# Designing a minibinder against the histidine kinase NtrB

An exposed β-strand edge bordered by both nonpolar and charged side chains poses a mixed chemical problem: a binder must satisfy backbone hydrogen bonds and displace water without stranding a charge. The target here, the two-component sensor histidine kinase NtrB from Bacteroidota, presents such a site. All structures and outcomes described come from computational prediction rather than measurement, and real binding may differ.

Target sequence: MELPENILEESGDLIEVIQRNCNRINQLVTQLLESTRFTELDIANHSINDLLDESLEQVIDRVQMKNLEVKKDYQDEICNIDVDAEKVKIALINLLVNAIEAMPESGGKLFLKTYIKGKQCRVELKDNGVGIPKENLERLFEPFFTSKESGSGLGLTNTQNIILSHGGSIRVKSEEGVGTTFLLSFNLSS

Starting binder: EEDDWEDEEDDNMTEEQGRKRGWFVKEYELDTEDPDNPIRYRQFFRVKEINGRPIYFLQIQRIPQ

Modelled complex:
């Protein structure tokens, strides 16, 4: 009577299954640790002027396609803030895209201003577009309103979460048929 | 004109202060990974009629815990 070779092979197969499951668990733990850290801010000292210009560069093709006039009025003095640059640029790009999409095929003007007030660095993004539609008024306060999938083009939820997580503030002034202005405020770096 | 920004500069304006200044105030919660510590924020909204035309103002701030 011979001892089957498949008993030894089954033992090796079982060990291999255990090893694969351990590796899977380790991969899942690693993915979970990375996902819990995706919301952490990578705070460093940055110039608001540089962040705004870098954000504008990301949308420069859209600006050129609409022949938009861009006017800049930047604070010359150091206007540095302690922020996650990549997150803040995401917020700025969203506001820039909304402004560009609100403006006409010709005659659009985009005004970008930075200044210091008190202990704050401020960024003002002004367009001469259509303004906020009346039907969107009641939805401006909803945390999930203005998903770009709805076609409204107003993405306040993600932008406000980014700004507020940095201890900043966001203000909006809009007149239908005239345009919209966004004002972002950040604490100056000490 | 642009002086409205200066009037609304208080980033820690309370609900009561907002209502006294003519704002409609609404508070929201956003869930976090810690369900016992949601992010709370306050939205201020008002409409001013300037030269017969409505101008919309929105201000958003985080509520401290």
């Amino acid at each position: 009577m011979e001892l089957p070779e498949n008993i030894l092979e089954e033992s090796g197969d079982l060990i291999e299954v255990i090893q694969r499951n351990c590796n899977r668990i380790n991969q899942l733990v690693t993915q979970l640790l990375e996902s819990t850290r995706f919301t952490e801010l990578d705070i460093a000292n940055h110039s608001i002027n540089d962040l705004l210009d870098e954000s504008l560069e990301q949308v420069i093709d859209r600006v050129q396609m609409k022949n938009l006039e861009v006017k800049k009025d930047y604070q010359d003095e150091i206007c540095n803030i302690d922020v996650d640059a990549e997150k803040v640029k995401i917020a700025l790009i969203n506001l820039l895209v909304n402004a560009i999409e609100a403006m006409p095929e010709s005659g659009g003007k985009l005004f970008l201003k930075t200044y210091i007030k008190g202990k704050q660095c401020r960024v003002e993004l002004k367009d001469n577009g259509v303004g906020i539609p009346k039907e969107n008024l009641e939805r401006l306060f909803e945390p999930f309103f203005t998903s770009k999938e709805s076609g409204s083009g107003l993405g306040l939820t993600n932008t406000q979460n980014i700004i507020l997580s940095h201890g900043g503030s966001i203000r909006v002034k809009s007149e239908e048929g005239v345009g919209t202005t966004f004002l972002l405020s950040f604490n100056l770096s000490s | 004109e642009e002086d409205d920004w200066e009037d609304e500069e208080d980033d820690n304006m309370t609900e009561e202060q907002g209502r006294k200044r003519g704002w409609f105030v609404k508070e929201y919660e956003l869930d976090t990974e810690d369900p016992d510590n949601p992010i709370r924020y306050r939205q201020f909204f008002r409409v001013k009629e300037i030269n017969g035309r409505p101008i919309y103002f929105l201000q958003i701030q985080r509520i401290p815990q």

The 65-residue binder pairs its third strand with target I170, V172 and S174, so residue numbers above 65 always belong to the target; lower ones are the binder's unless labelled otherwise. Each variant is compared with the current lead, initially the starting binder.

## P54H/L58Q

Introduced into this binder, P54H/L58Q is a predicted setback for binding. In the third strand, P54 only grazes the target, whereas L58 rests against target F141 and V172 and pairs with the V172 backbone. The variant cannot be placed reliably. A polar amide plausibly suits this nonpolar patch poorly, although H54 may contribute.

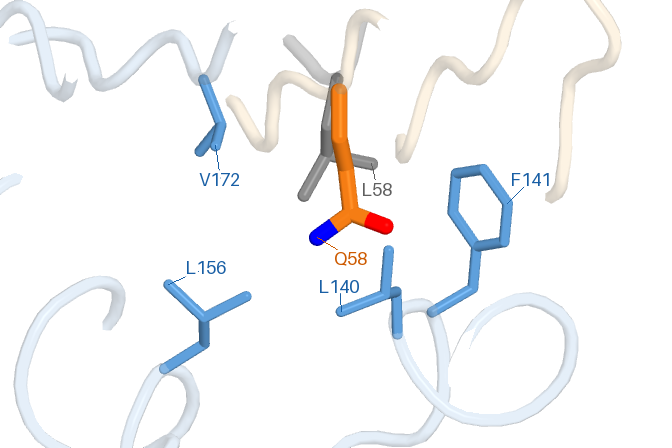
L58Q is overlaid on the earlier pose near target F141 and V172, with the old side chain gray, the new one orange and target residues blue. Each close-up shows one of several predicted models, with close polar atoms joined by dashes; the discussion ignores those that don't recur across predictions.

## Y41F/R62F

Predicted binding with Y41F/R62F worsens sharply. Y41, in the second strand, hydrogen-bonds to target Q160 and contacts L164, while R62 only brushes L164 and S165. No dependable binding mode emerges. Phenylalanine lacks the hydroxyl that serves Q160, a possible cause that cannot be separated from the new ring at position 62.

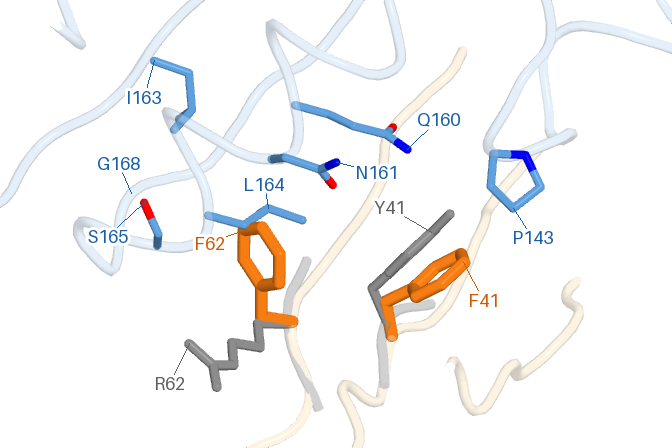
Y41F/R62F is overlaid on the earlier pose near target Q160, L164 and S165.

## Y56D/R62P

With Y56D/R62P swapped in, the binder is predicted to end up stronger. D56 keeps the tyrosine's contact with target L137 and its backbone bond to S174, and adds contact with K134, whose charge may favor a carboxylate. P62 settles against L164 and G167, where arginine makes little contact. Elsewhere, D7 replaces E6 as the salt-bridge partner of K117. Both mutations are carried forward.

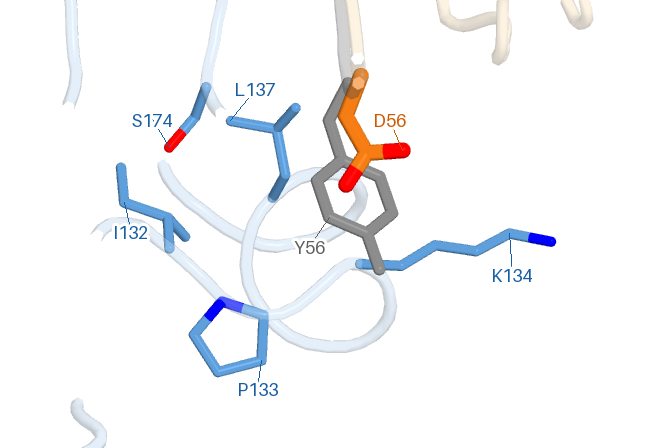
Y56D is shown with target K134, L137 and S174.

## D7E/L30S/I55M

As a variant of the current lead, D7E/L30S/I55M is modelled as a weaker binder. Loop residue D7 forms salt bridges with target K117 and R122, but E7 finds no stable partner, suggesting that geometry matters as well as charge. S30 trades packing against N161 for a hydrogen bond, and position 55 shifts from E175 to K173; either could also contribute.

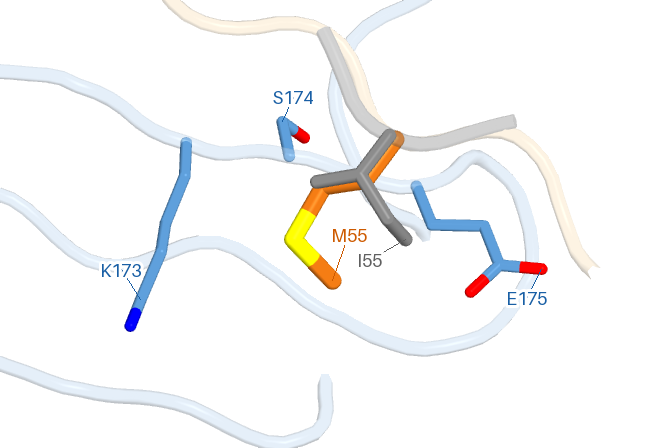
I55M is shown with target K173, S174 and E175.

## F24K/E33D

F24K/E33D is expected to raise affinity for the target. In the first strand, F24 makes no lasting contact, whereas K24 forms a salt bridge with target E138, a plausible source of the gain. D33 adds a hydrogen bond to target T39 but, like E33, remains near the negative charge of target E40. Q43 also gains a bond to the E138 backbone. Both mutations join the lead.

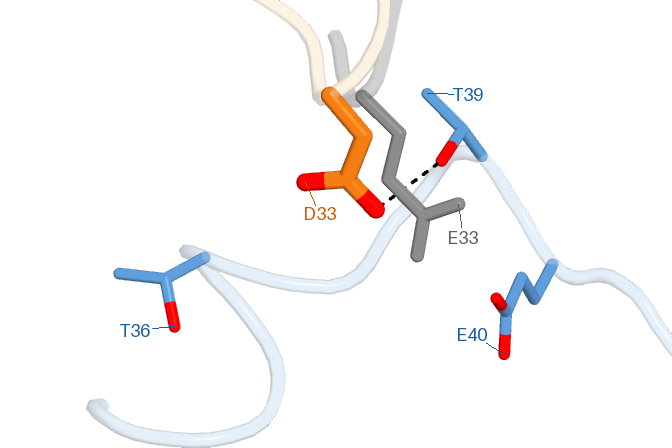
E33D is shown with target T36, T39 and E40.

## E6D/D10E/Q59L

Introduced together, E6D/D10E/Q59L is a predicted improvement for binding. D10 hardly reaches target R171, but the longer E10 forms a salt bridge with it. L59 gives up glutamine's hydrogen bond to R171 while still lying against it, and D7 now pairs with this arginine too. Leucine may leave its charged tip free for the loop's carboxylates. Position 6 has no steady contact before or after. All three mutations are kept.

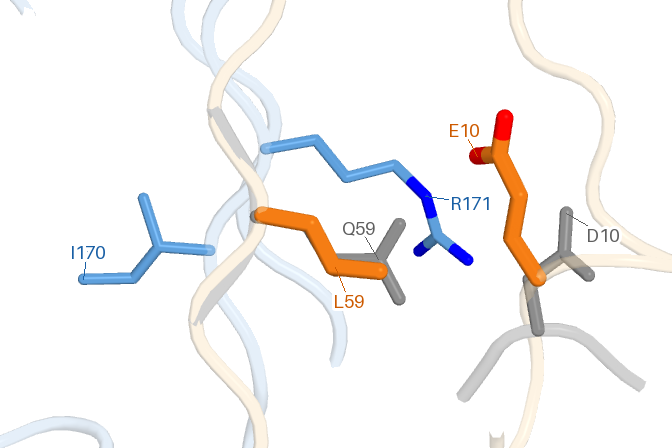
Q59L and D10E are shown with target I170 and R171.

## E2M/D33N

Computed binding with E2M/D33N holds roughly level. Position 2 engages nothing consistently in either form. N33 exchanges contact with target R37 for a hydrogen bond to target T39 and removes the like charge beside target E40. The contacts do not explain why this apparent relief brings no gain, and the lead is unchanged.

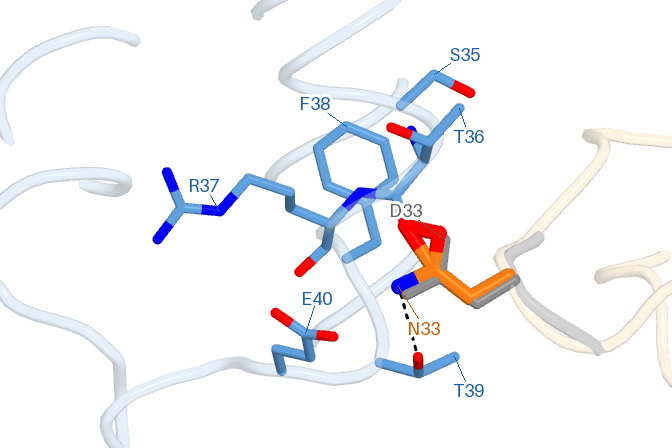
D33N is shown with target R37, T39 and E40.

## F45Y/P62V

Swapping in F45Y/P62V leaves a much weaker predicted binder. F45, in the second strand, lies against target K134, L137 and E138; tyrosine retains only the last two. V62 keeps L164 and adds G167, while I39 loses L164. The added hydroxyl or the loss of proline's rigidity may be costly, but these modest shifts hardly explain so large a drop.

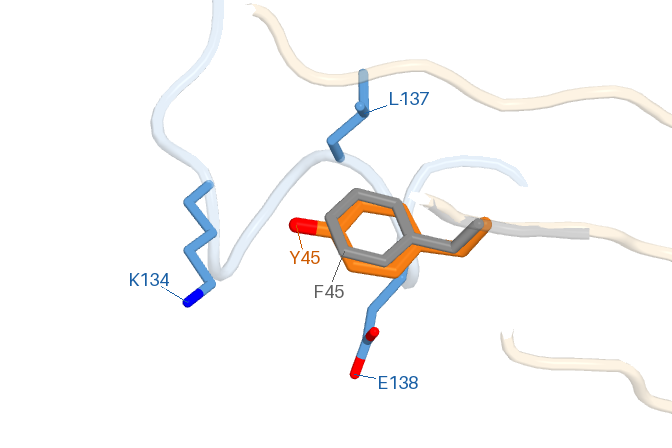
F45Y is shown with target K134, L137 and E138.

## D4Q/I39F/I55S

Relative to the current lead, D4Q/I39F/I55S is predicted to bind more weakly. Q4 forfeits the salt bridge with target K173, F39 keeps L164 but trades S165 for target F38, and position 55 stays peripheral. L30, V47 and P62 also lose contacts, so the bulkier ring may disturb how the sheet sits.

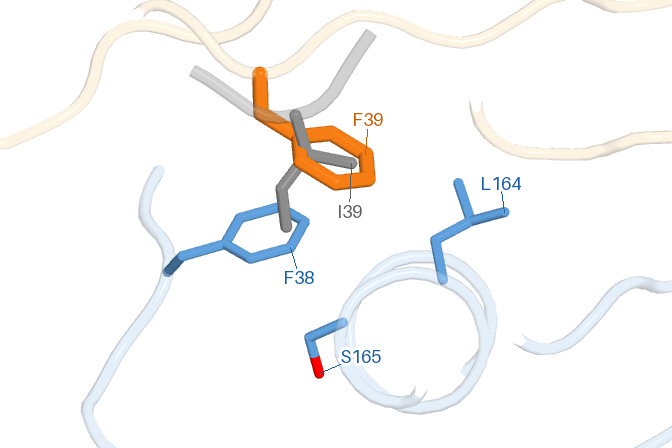
I39F is shown with target F38, L164 and S165.

## Y41F/F45M/L59R

Y41F/F45M/L59R is expected to lower affinity greatly. F41 preserves the packing but loses the hydrogen bond to target Q160, and M45 no longer reaches K134. R59 places a positive charge against R171, where leucine is neutral. Repulsion and lost contacts, including the bond from Q43 to E138, probably act together.

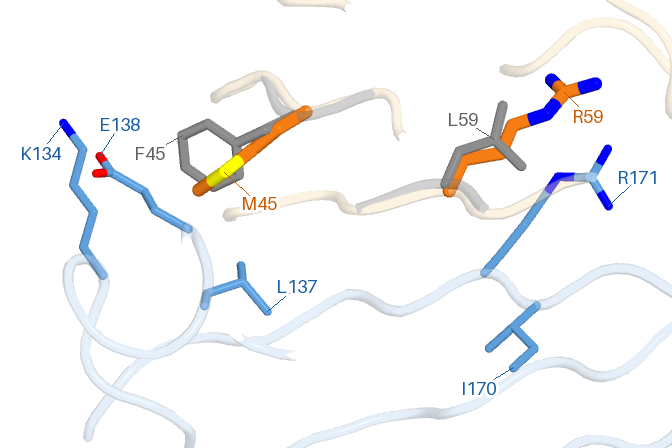
F45M and L59R are shown with target K134, L137, E138 and R171.

## D7W/P62N

Introduced into the lead, D7W/P62N is a major predicted setback. W7 lies against target R171 and L183 but surrenders aspartate's salt bridges with K117, R122 and R171. N62 keeps contact with L164 and adds hydrogen bonds to the backbone of L164 and G168. These additions apparently cannot offset the missing charge, the missing proline, or both.

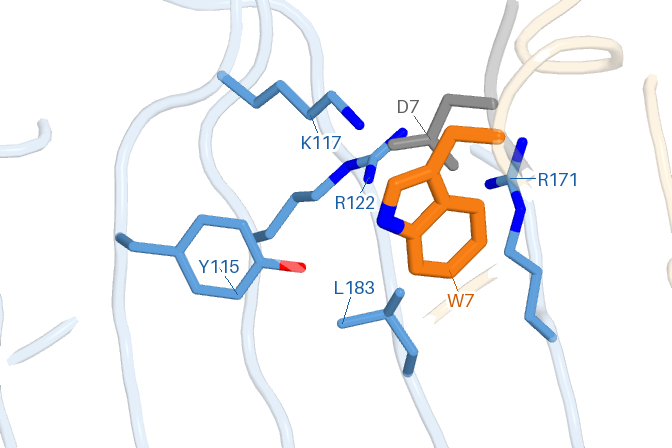
D7W is shown with target K117, R122, R171 and L183.

## F57L/L58E

Modelled binding with F57L/L58E worsens severely. In the lead, F57 rests on target K173, and L58 sits among L137, F141 and V172. The variant has no reliable placement. Burying a carboxylate there would be expensive, consistent with the earlier glutamine result, though neither variant changes position 58 alone.

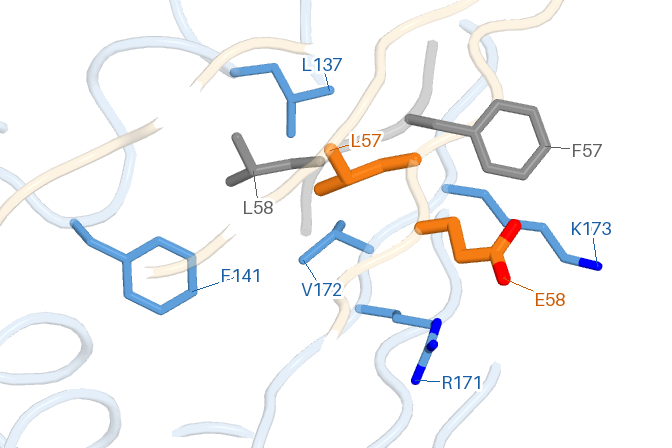
F57L/L58E is overlaid on the earlier pose near target L137, F141, V172 and K173.

## D4G/I55V

With D4G/I55V swapped in, the design is predicted to bind much like the current lead. G4 loses the salt bridge to target K173, while D3 gains a backbone hydrogen bond to that residue. V55, like isoleucine, only skims the surface. The D4 bridge thus seems dispensable, making it a less likely cause of the D4Q/I39F/I55S result. Neither mutation is adopted.

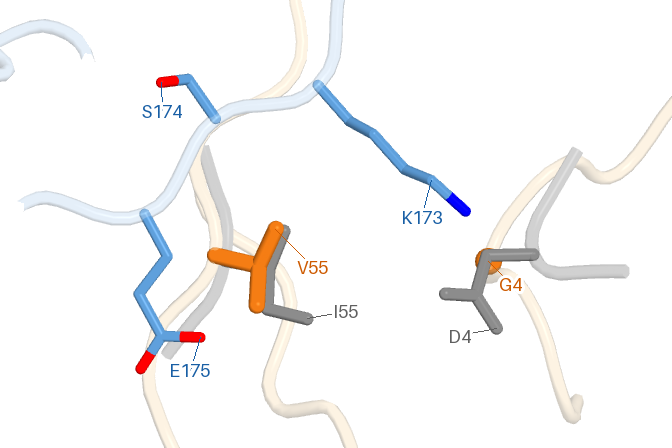
I55V and D4G are shown with target K173, S174 and E175.

## E10F/L59Y/I60L

As a variant of the lead, E10F/L59Y/I60L is a weaker predicted binder. F10 and Y59 both lie against target R171, but its salt bridges from positions 10 and 11 disappear. L60 keeps the strand pairing and contacts with F141 and Q160, yet shifts from L164 to I170, and L58 loses its packing against V172. Both poorer charge pairing and altered fit are plausible causes.

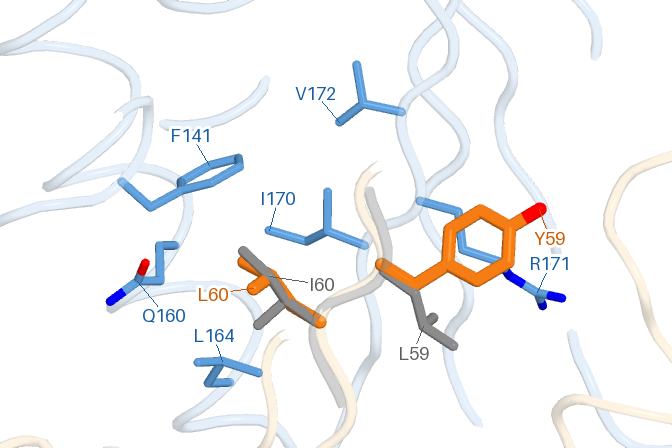
I60L and L59Y are shown with target F141, Q160, L164, I170 and R171.

## D7T/L30A/I60F

D7T/L30A/I60F is expected to lower affinity substantially. T7 offers hydrogen bonds to target K117 and R122 in place of salt bridges, and the small A30 scarcely reaches N161. F60, like L60, contacts I170 instead of L164. The large loss may reflect several parts of the interface loosening at once.

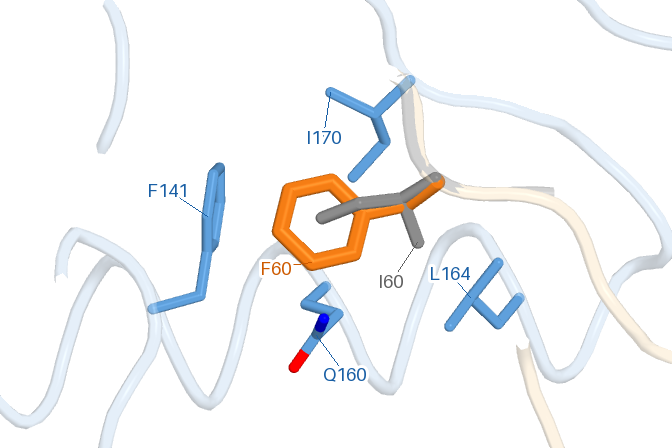
I60F is shown with target F141, Q160, L164 and I170.

## D7L/L30M

Introduced into this binder, D7L/L30M is a computed setback for binding. M30 preserves the contact with target N161, whereas L7 has no stable partner, and E10 also loses its salt bridge with R171. A disengaged acidic loop is the likelier explanation.

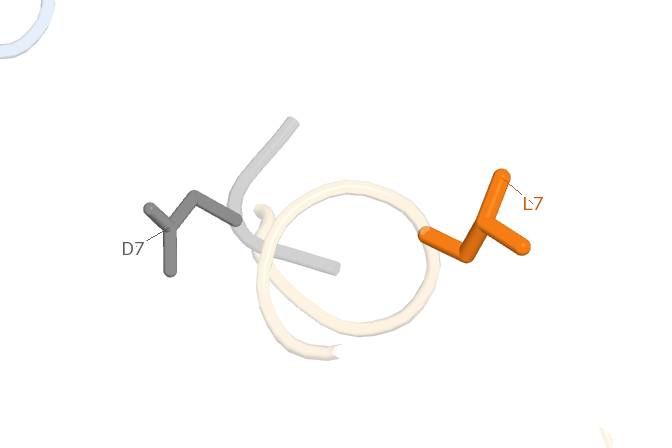
D7L is shown with the old binder overlaid on the new pose and no target residue close enough to draw.

## What the target wants from a binder

The best design combines E6D/D10E/F24K/E33D/Y56D/Q59L/R62P. It is predicted to bind far better than the start, with a confidently modelled interface.

Final binder: EEDDWDDEEEDNMTEEQGRKRGWKVKEYELDTDDPDNPIRYRQFFRVKEINGRPIDFLLIQPIPQ

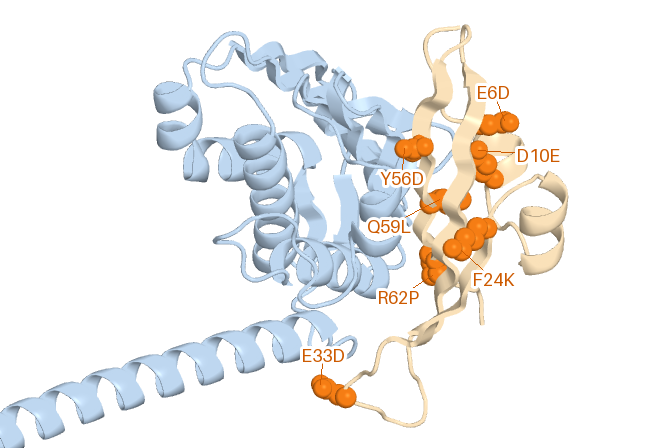
The final complex shows the target in pale blue and the binder in pale orange, with side chains that differ from the start as orange spheres.

The predictions favor a third strand paired through positions 56, 58 and 60, with nonpolar L58 and I60 covering target F141 and its neighbors. F45 supplies a nonpolar ring against L137, Y41 a hydroxyl for Q160, and P62 a compact contact with L164. Around this core they favor complementary charges: aspartate at position 7 for K117, R122 and R171, E10 and D11 for R171, D56 near K134, and K24 opposite E138. Positions 2, 4, 33 and 55 appear more tolerant.

Because the mutations come in groups, these individual roles remain inferences. On that basis, the predictions disfavor polar or charged residues at position 58, a positive charge at 59, neutral replacements at 7 or 10, and changes to the shapes of Y41, F45, I60 and P62.